The starting design is a 69-residue minibinder of three helices, set against a hydrogenase maturation protease from Chromatiaceae.

Starting design: SRRRRENRRKIRKLRVYLRSLISRVEKARSGDPEIMAEIKAMGVTPEEYIALINSFISHTERLIARLQQ

Target: MSGHSEQGGEVLVIGWGNILLSDEGVGVHALRRLGQDYRFEPCIRLEDGGTSGPDLLHLFAEHQRILMLDAVALDESPGTVRVIRGPDIQRVLTQKLSVHHLGVSDVLALAELMDYRPEEIVLVGVVPENLELGLELSPRLAECLPRLIEAALAVLRGWGVRIEVLDETDRPAEPMPTG

Predicted complex (target, then binder):
């Protein structure tokens, strides 16, 4: 056991999107809830990707298991949650809802060109309802946020991450600073 | 060597990608109708779109430089 300390390597979770555009920020909102409401063992890295460009590329070289959380364009009703794996990720991202999907797509393309090969990349996405200027999720997506979070937790559990639900007295005083 | 040959292959692919990024910026600056429609559909300004693509241009240039050493 001790001779295999690299097993399980640090899991990365990236929340994408712009929280100033209502449902477009749902990936970041979900990431924040993960940092606030749960404890993970072994520790995971929570990264607020926002609408970032290539600055996150190095993380695709450094992590073997990467979970991405985002709003996605699918032929589904608003609030539908889907787990998207492997080559389907790029196919879904070509249905761009906003400029950050372009950025994510280009980060993945660069990673491929550099032969950065994480063992698994998973996109847990939800179909948005409202992408207008606004600081809050639409009522529909606020109601669906728990399902997005449960799908994310299921992926993490499948990767061997143990998850403790925190109650109000156990929560950190502030959200995760790297999240 | 094998590593040197692999780096030359990566550089060739990165240069193709880099040219496509430069073309996207040029089209956005010149008001290409297809690019401007894409920018509008994304709900951002042309400046925000160009800034994102420029960040990828700069990053790609640094990757090429590192592989040449």
């Amino acid at each position: 056991m001790s001779g295999h300390s690299e097993q399980g390597g640090e899991v990365l979770v990236i929340g994408w999107g712009n929280i100033l555009l209502s449902d477009e920020g749902v990936g970041v909102h979900a990431l924040r809830r993960l940092g606030q409401d749960y404890r993970f063992e072994p520790c995971i890295r929570l990264e607020d990707g926002g609408t970032s460009g290539p600055d996150l590329l190095h993380l695709f070289a450094e992590h073997q298991r990467i979970l991405m959380l985002d709003a996605v364009a699918l032929d589904e009703s608003p609030g539908t949650v889907r787990v998207i794996r492997g080559p389907d990720i790029q196919r879904v991202l070509t249905q761009k809802l906003s400029v950050h999907h372009l950025g994510v797509s280009d980060v993945l393309a660069l990673a491929e060109l550099m032969d950065y090969r994480p063992e698994e990349i998973v996109l847990v996405g939800v179909v948005p309802e409202n992408l207008e200027l606004g600081l809050e999720l639409s009522p529909r997506l606020a109601e669906c946020l728990p399902r997005l979070i449960e799908a994310a937790l299921a992926v993490l559990r499948g990767w061997g991450v143990r998850i403790e639900v925190l109650d109000e007295t156990d929560r950190p005083a502030e959200p995760m600073p790297t999240g | 060597s094998r590593r040197r040959r692999e780096n030359r292959r990566k550089i060739r692919k990165l240069r193709v990608y880099l040219r496509s990024l430069i073309s996207r910026v040029e089209k956005a600056r010149s008001g290409d109708p297809e690019i401007m429609a894409e920018i509008k559909a994304m709900g951002v300004t042309p400046e925000e779109y160009i800034a994102l693509i420029n960040s990828f241009i700069s990053h790609t240039e640094r990757l090429i430089a590192r592989l040449q050493q």

Binder helix 1 lies along the target's Leu110, Leu113 and Met114, with salt bridges to Asp106 and Asp115. Helix 2 and the following loop cover target Lys96, Ser98 and Val99, while helix 3 runs past target Leu102, Pro54 and Met114. Every structure and outcome here is computed, and nothing has been measured.

## Mutant 1

Leu52, in binder helix 3, rests against target Val99, Leu102 and Gly103. What does the polar swap L52N do?

Result: The mutant ties with the start in silico and is not kept. Asn52 retains only Val99, while binder Glu38 gains a salt bridge to target Lys96, which may offset the lost packing.

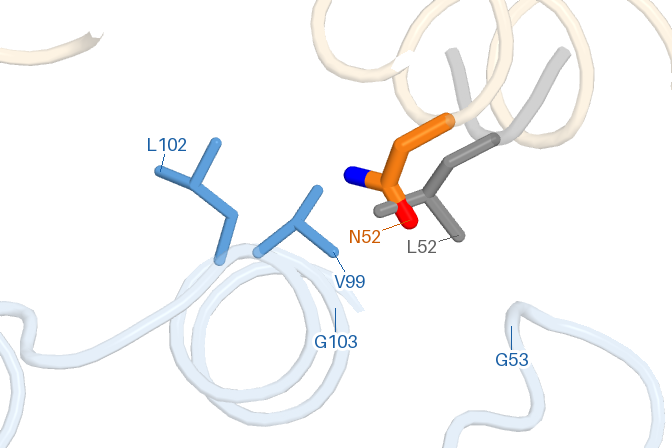
L52N beside target Val99, Leu102 and Gly103, with the old side chain gray, the new one orange and target residues blue. Each close-up shows one of several predicted models, with close polar atoms joined by dashes; the text follows the consensus of the predictions, so the two can differ.

## Mutant 2

Binder Leu14 meets target Leu113 and Met114; on helix 3, Tyr49 and Leu52 share target Leu102, and His59 meets Pro54. How does L14I+Y49H+L52M+H59E fare?

Result: It comes out level in silico, so the start stays. Ile14 keeps Leu113, His49 only grazes Leu102, Met52 touches target Gly53 and Val99, and Glu59 keeps Pro54. Together these swaps seem tolerated.

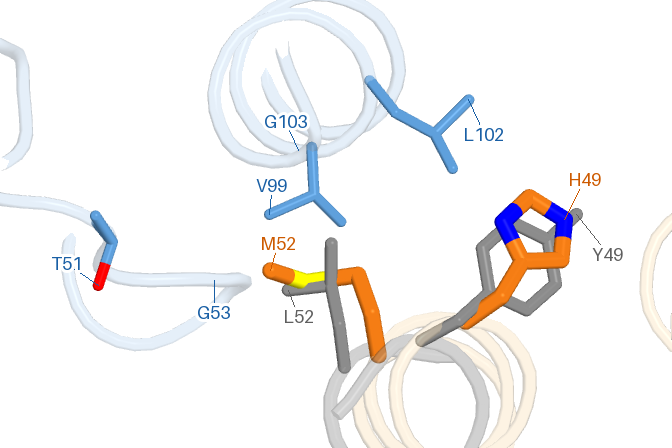
L52M and Y49H with target Gly53, Val99 and Leu102.

## Mutant 3

Binder Phe56, on helix 3, nestles among target Gly53, Pro54, Gly103, Asp106, Val107 and Leu110. Binder Arg9 pairs with target Asp115, Glu38 grazes Lys96, and Leu52 covers Val99. What follows from R9Q+E38L+L52I+F56L?

Result: The mutant greatly underperforms the start in silico, and no reliable binding arrangement emerges. Losing a ring and a salt bridge may both contribute.

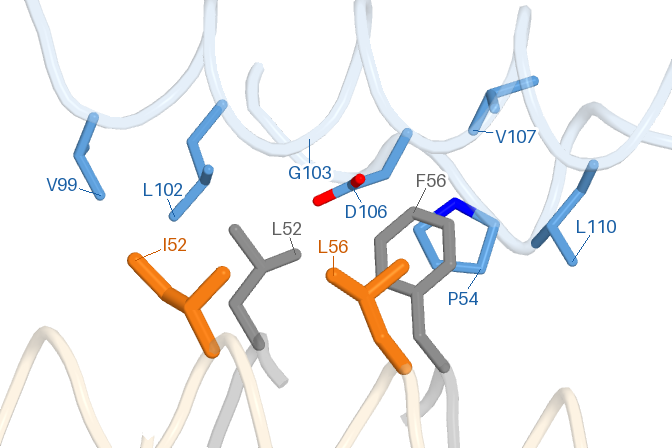
F56L and L52I with target Pro54, Val99, Asp106 and Leu110.

## Mutant 4

Val44, in the binder loop after helix 2, leans on target Val99. What does the extra carbon of V44L do?

Result: In silico, it underperforms the start. Leu44 finds no stable contact, suggesting that a short side chain fits this spot better.

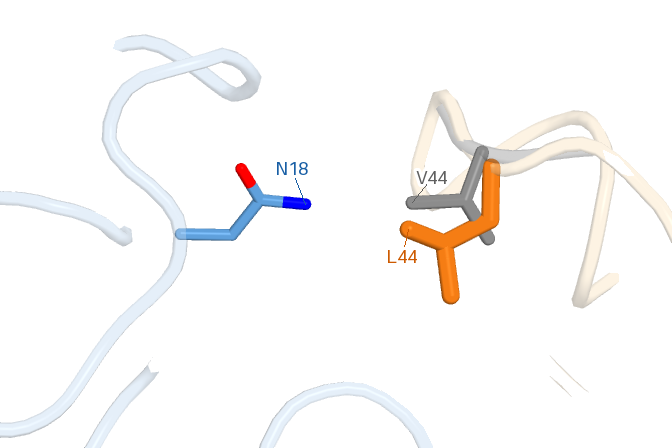
V44L with target Asn18, the old binder overlaid on the new pose.

## Mutant 5

Binder Leu14, Leu52 and Phe56 cover nonpolar target residues including Leu113, Val99 and Leu110, while Ala41 on helix 2 just brushes target Leu97. What happens with L14D+A41G+L52V+F56S?

Result: It underperforms the start by a wide margin in silico and cannot be placed with confidence. A charge facing nonpolar surface is a plausible cause, though no swap is isolated.

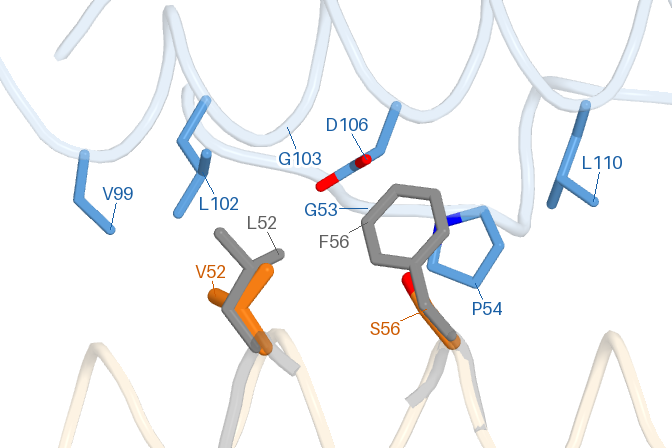
F56S and L52V overlaid on the earlier pose, with target Pro54, Val99 and Asp106.

## Mutant 6

Leu14, on binder helix 1, reaches target Leu113 and Met114. Does shortening it with L14V matter?

Result: The mutant underperforms the start in silico. Val14 hardly reaches either partner, and binder Leu63 replaces Phe56 against target Leu110. Valine is probably too short here.

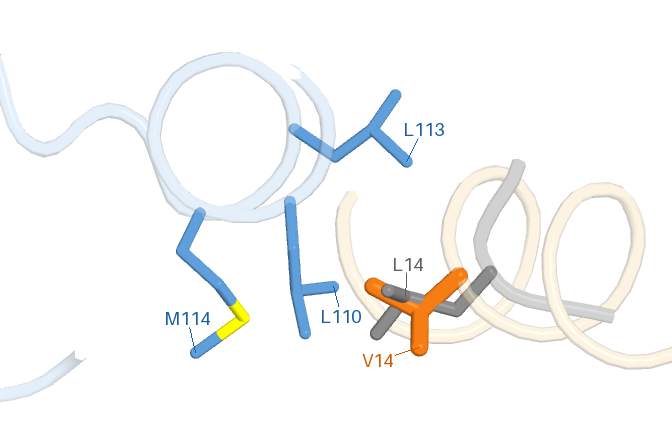
L14V with target Leu110, Leu113 and Met114.

## Mutant 7

Glu38, on binder helix 2, only skims target Lys96. What comes of E38D, the same charge on a shorter arm?

Result: It outperforms the start in silico and becomes the best design so far. Asp38 still only skims Lys96, and binder Ile53 leaves target Leu102, so the contacts do not explain the gain.

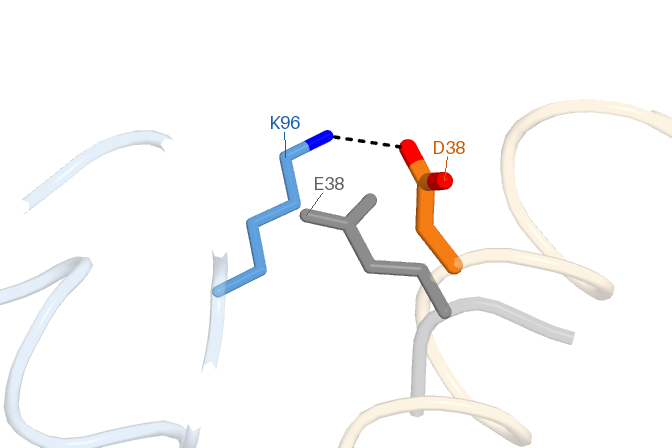
E38D beside target Lys96.

## Mutant 8

On binder helix 1, Glu6 sits near the like charge of target Asp115, Leu14 meets Leu113 and Met114, and Tyr17 hydrogen-bonds to Asp106 while covering Leu110 and Leu113. Binder Ser55 touches target Pro54. Where does E6K+L14I+Y17L+S55R land?

Result: In silico it falls far short, underperforming the best design so far with no dependable pose. Ile14 is tolerated in mutant 2, so suspicion leans toward the other swaps, perhaps the lost ring at 17.

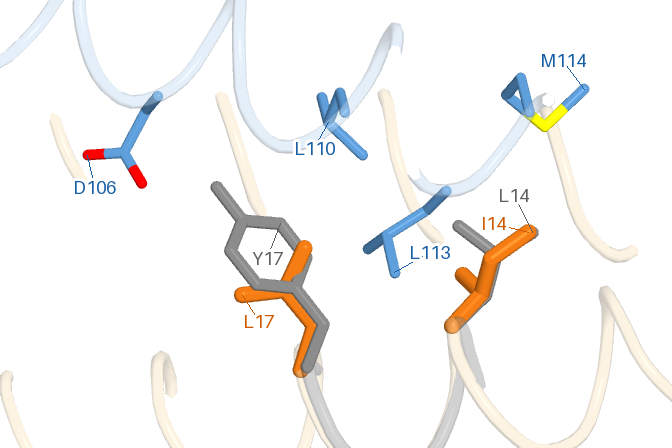
Y17L and L14I overlaid on the earlier pose, with target Asp106, Leu110, Leu113 and Met114.

## Mutant 9

Binder Lys13 lies on target Leu113, Met42 on Ser98 and Val99, and Ser55 on Pro54; Leu52 now only grazes the target. What about K13W+M42S+L52Y+S55F?

Result: This mutant heavily underperforms the best design so far in silico. All the new residues make contact, and Ser42 hydrogen-bonds to the Val99 backbone, but binder Arg9 loses target Asp115 and Leu14 loses Met114. The added bulk may displace helix 1.

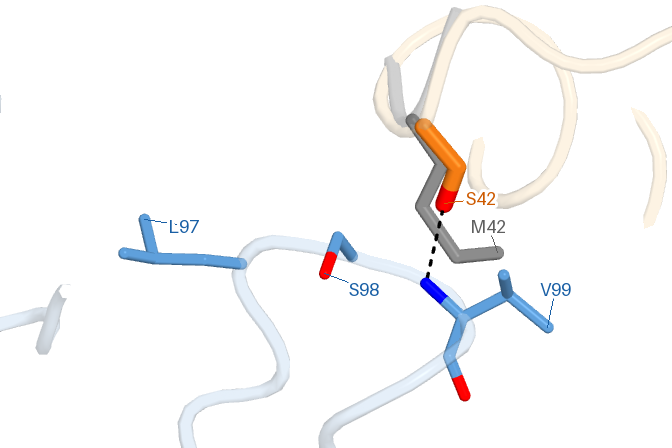
M42S with target Leu97, Ser98 and Val99, the old binder overlaid on the new pose.

## Mutant 10

Binder Phe56 spans the target from Pro54 to Leu110. How does F56P compare?

Result: Proline underperforms the best design so far in silico. Pro56 keeps only target Pro54 and Asp106, and binder Val44, Tyr49 and Ser55 lose contacts, although others form. Lacking a backbone NH, proline may distort helix 3.

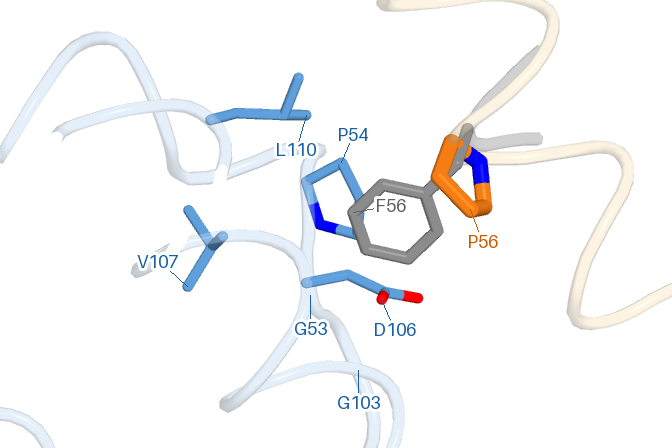
F56P with target Pro54, Gly103, Asp106 and Leu110.

## Mutant 11

Met42, on binder helix 2, lies against target Ser98 and Val99. What does a ring do here, in M42Y?

Result: The mutant outperforms the best design so far in silico, and M42Y is carried forward with E38D. Tyr42 keeps both partners and adds target Lys96, which binder Asp38 and Ala41 now also touch. The broad ring probably helps helix 2 settle on this target loop.

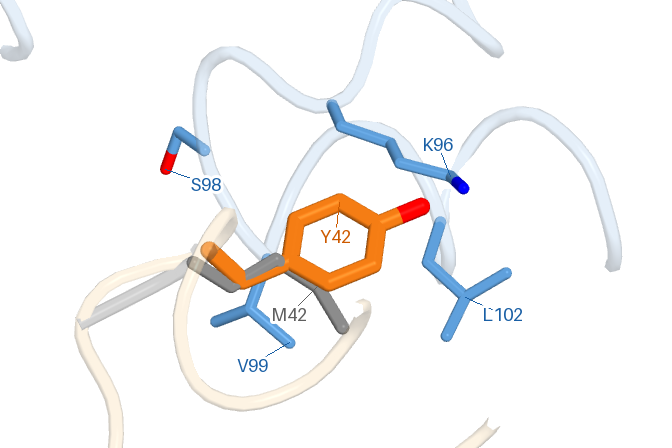
M42Y with target Lys96, Ser98, Val99 and Leu102.

## Mutant 12

Binder Tyr17 and Phe56 both contact target Asp106 and Leu110, Val44 touches Val99, and Ser20 on helix 1 has no steady partner. What is the effect of Y17F+S20A+V44T+F56S?

Result: In silico this set outperforms the best design so far, and all four swaps are kept. Phe17 covers target Asp106, Ala109, Leu110 and Leu113, Thr44 keeps Val99, and Ala20 stays unengaged. Ser56 hydrogen-bonds to Asp106, which loses its salt bridge with binder Arg24, and binder His59 bonds to target Asp55. Serine may take over the tyrosine's hydrogen bond, but the credit belongs to the group.

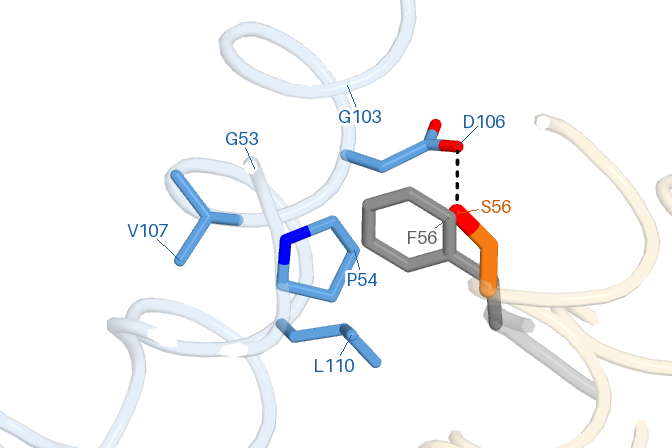
F56S with target Pro54, Gly103, Asp106 and Leu110.

## Mutant 13

Binder Phe17 and Ser56 meet target Asp106, Tyr42 spans Lys96, Ser98, Val99 and Leu102, and His59 engages Pro54 and Asp55. How does F17Y+Y42A+S56F+H59A do?

Result: It underperforms the best design so far in silico. Tyr17 and Phe56 regain their earlier contacts. Ala42 touches Leu102 and makes a backbone hydrogen bond with Val99, and Ala59 keeps only Pro54. Thinner coverage by the alanines may be responsible, as may the reversions.

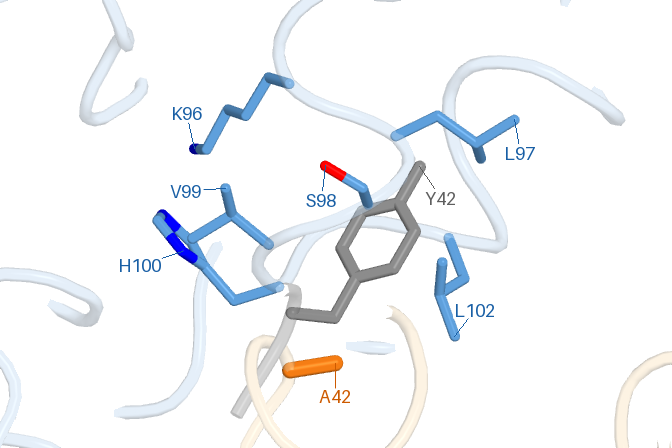
Y42A with target Lys96, Ser98, Val99 and Leu102.

## Mutant 14

Binder Tyr42 lies across target Lys96, Ser98, Val99 and Leu102. What happens on going back with Y42M?

Result: The mutant matches the best design so far in silico, and Tyr42 stays. Met42 reaches the same partners; binder Ala41 leaves Lys96 while Arg24 regains target Asp106. Tyrosine's advantage apparently depends on the surrounding design.

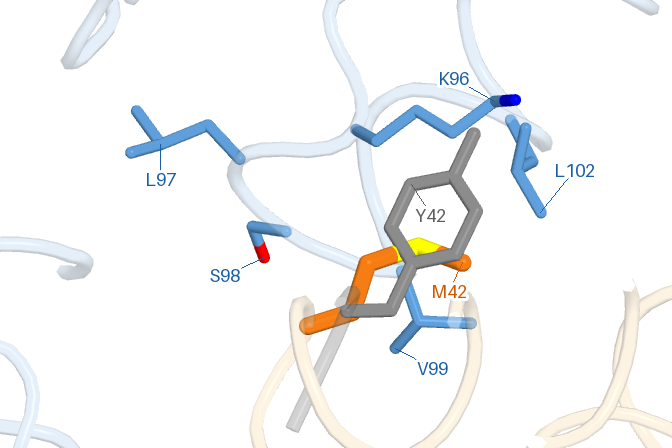
Y42M with target Lys96, Ser98, Val99 and Leu102.

## Mutant 15

His59, on binder helix 3, rests on target Pro54 and hydrogen-bonds to Asp55. What does the nonpolar H59L bring?

Result: In silico it draws even with the best design so far and is not adopted. Leu59 touches target Pro54, Leu57 and Leu110, so nonpolar packing seems to make up for the hydrogen bond.

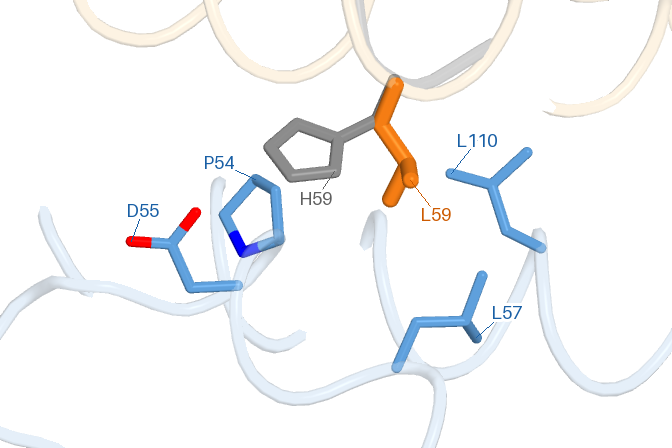
H59L with target Pro54, Asp55, Leu57 and Leu110.

## Mutant 16

Binder Ser56 hydrogen-bonds to target Asp106. How does an amide serve, in S56N?

Result: Asparagine sharply underperforms the best design so far in silico. Asn56 keeps the bond and adds target Pro54, but binder Phe17 loses target Ala109 and Thr60 loses Leu110. The amide may fit awkwardly, though these small shifts hardly explain so large a drop.

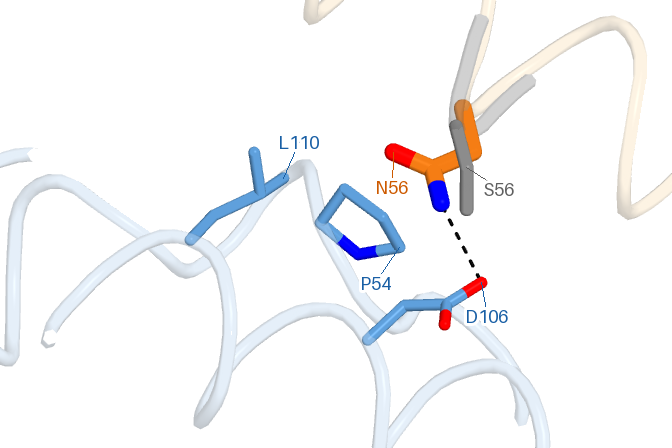
S56N with target Pro54, Asp106 and Leu110.

## What the target wants

The best design overall is mutant 12, carrying Y17F+S20A+E38D+M42Y+V44T+F56S. It far outperforms the start in silico, with a confidently predicted interface.

Final design: SRRRRENRRKIRKLRVFLRALISRVEKARSGDPEIMADIKAYGTTPEEYIALINSSISHTERLIARLQQ

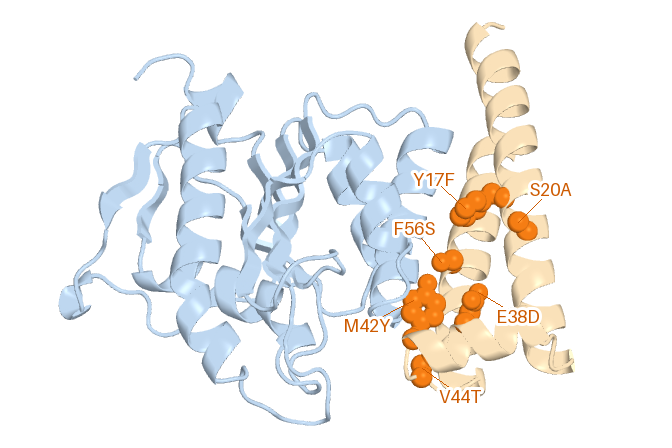
The final complex, target pale blue and binder pale orange, with side chains that differ from the start as orange spheres.

On binder helix 1, the predictions favor an aromatic ring at 17 over target Leu110 and Leu113, a leucine-sized residue at 14, and Arg9 facing target Asp115, although 9 and 17 change only in groups. Against target Lys96 to Val99, they favor Asp38, tyrosine or methionine at 42, and compact valine or threonine at 44.

On helix 3, position 56 is selective: phenylalanine packs broadly, while serine, alongside Phe17 and its companion swaps, bonds to target Asp106. Positions 52 and 59 accept both polar and nonpolar residues, and binder Leu63 and Leu67, never varied, cover target Met114. The predictions argue against valine at 14, leucine at 44, and proline or asparagine at 56.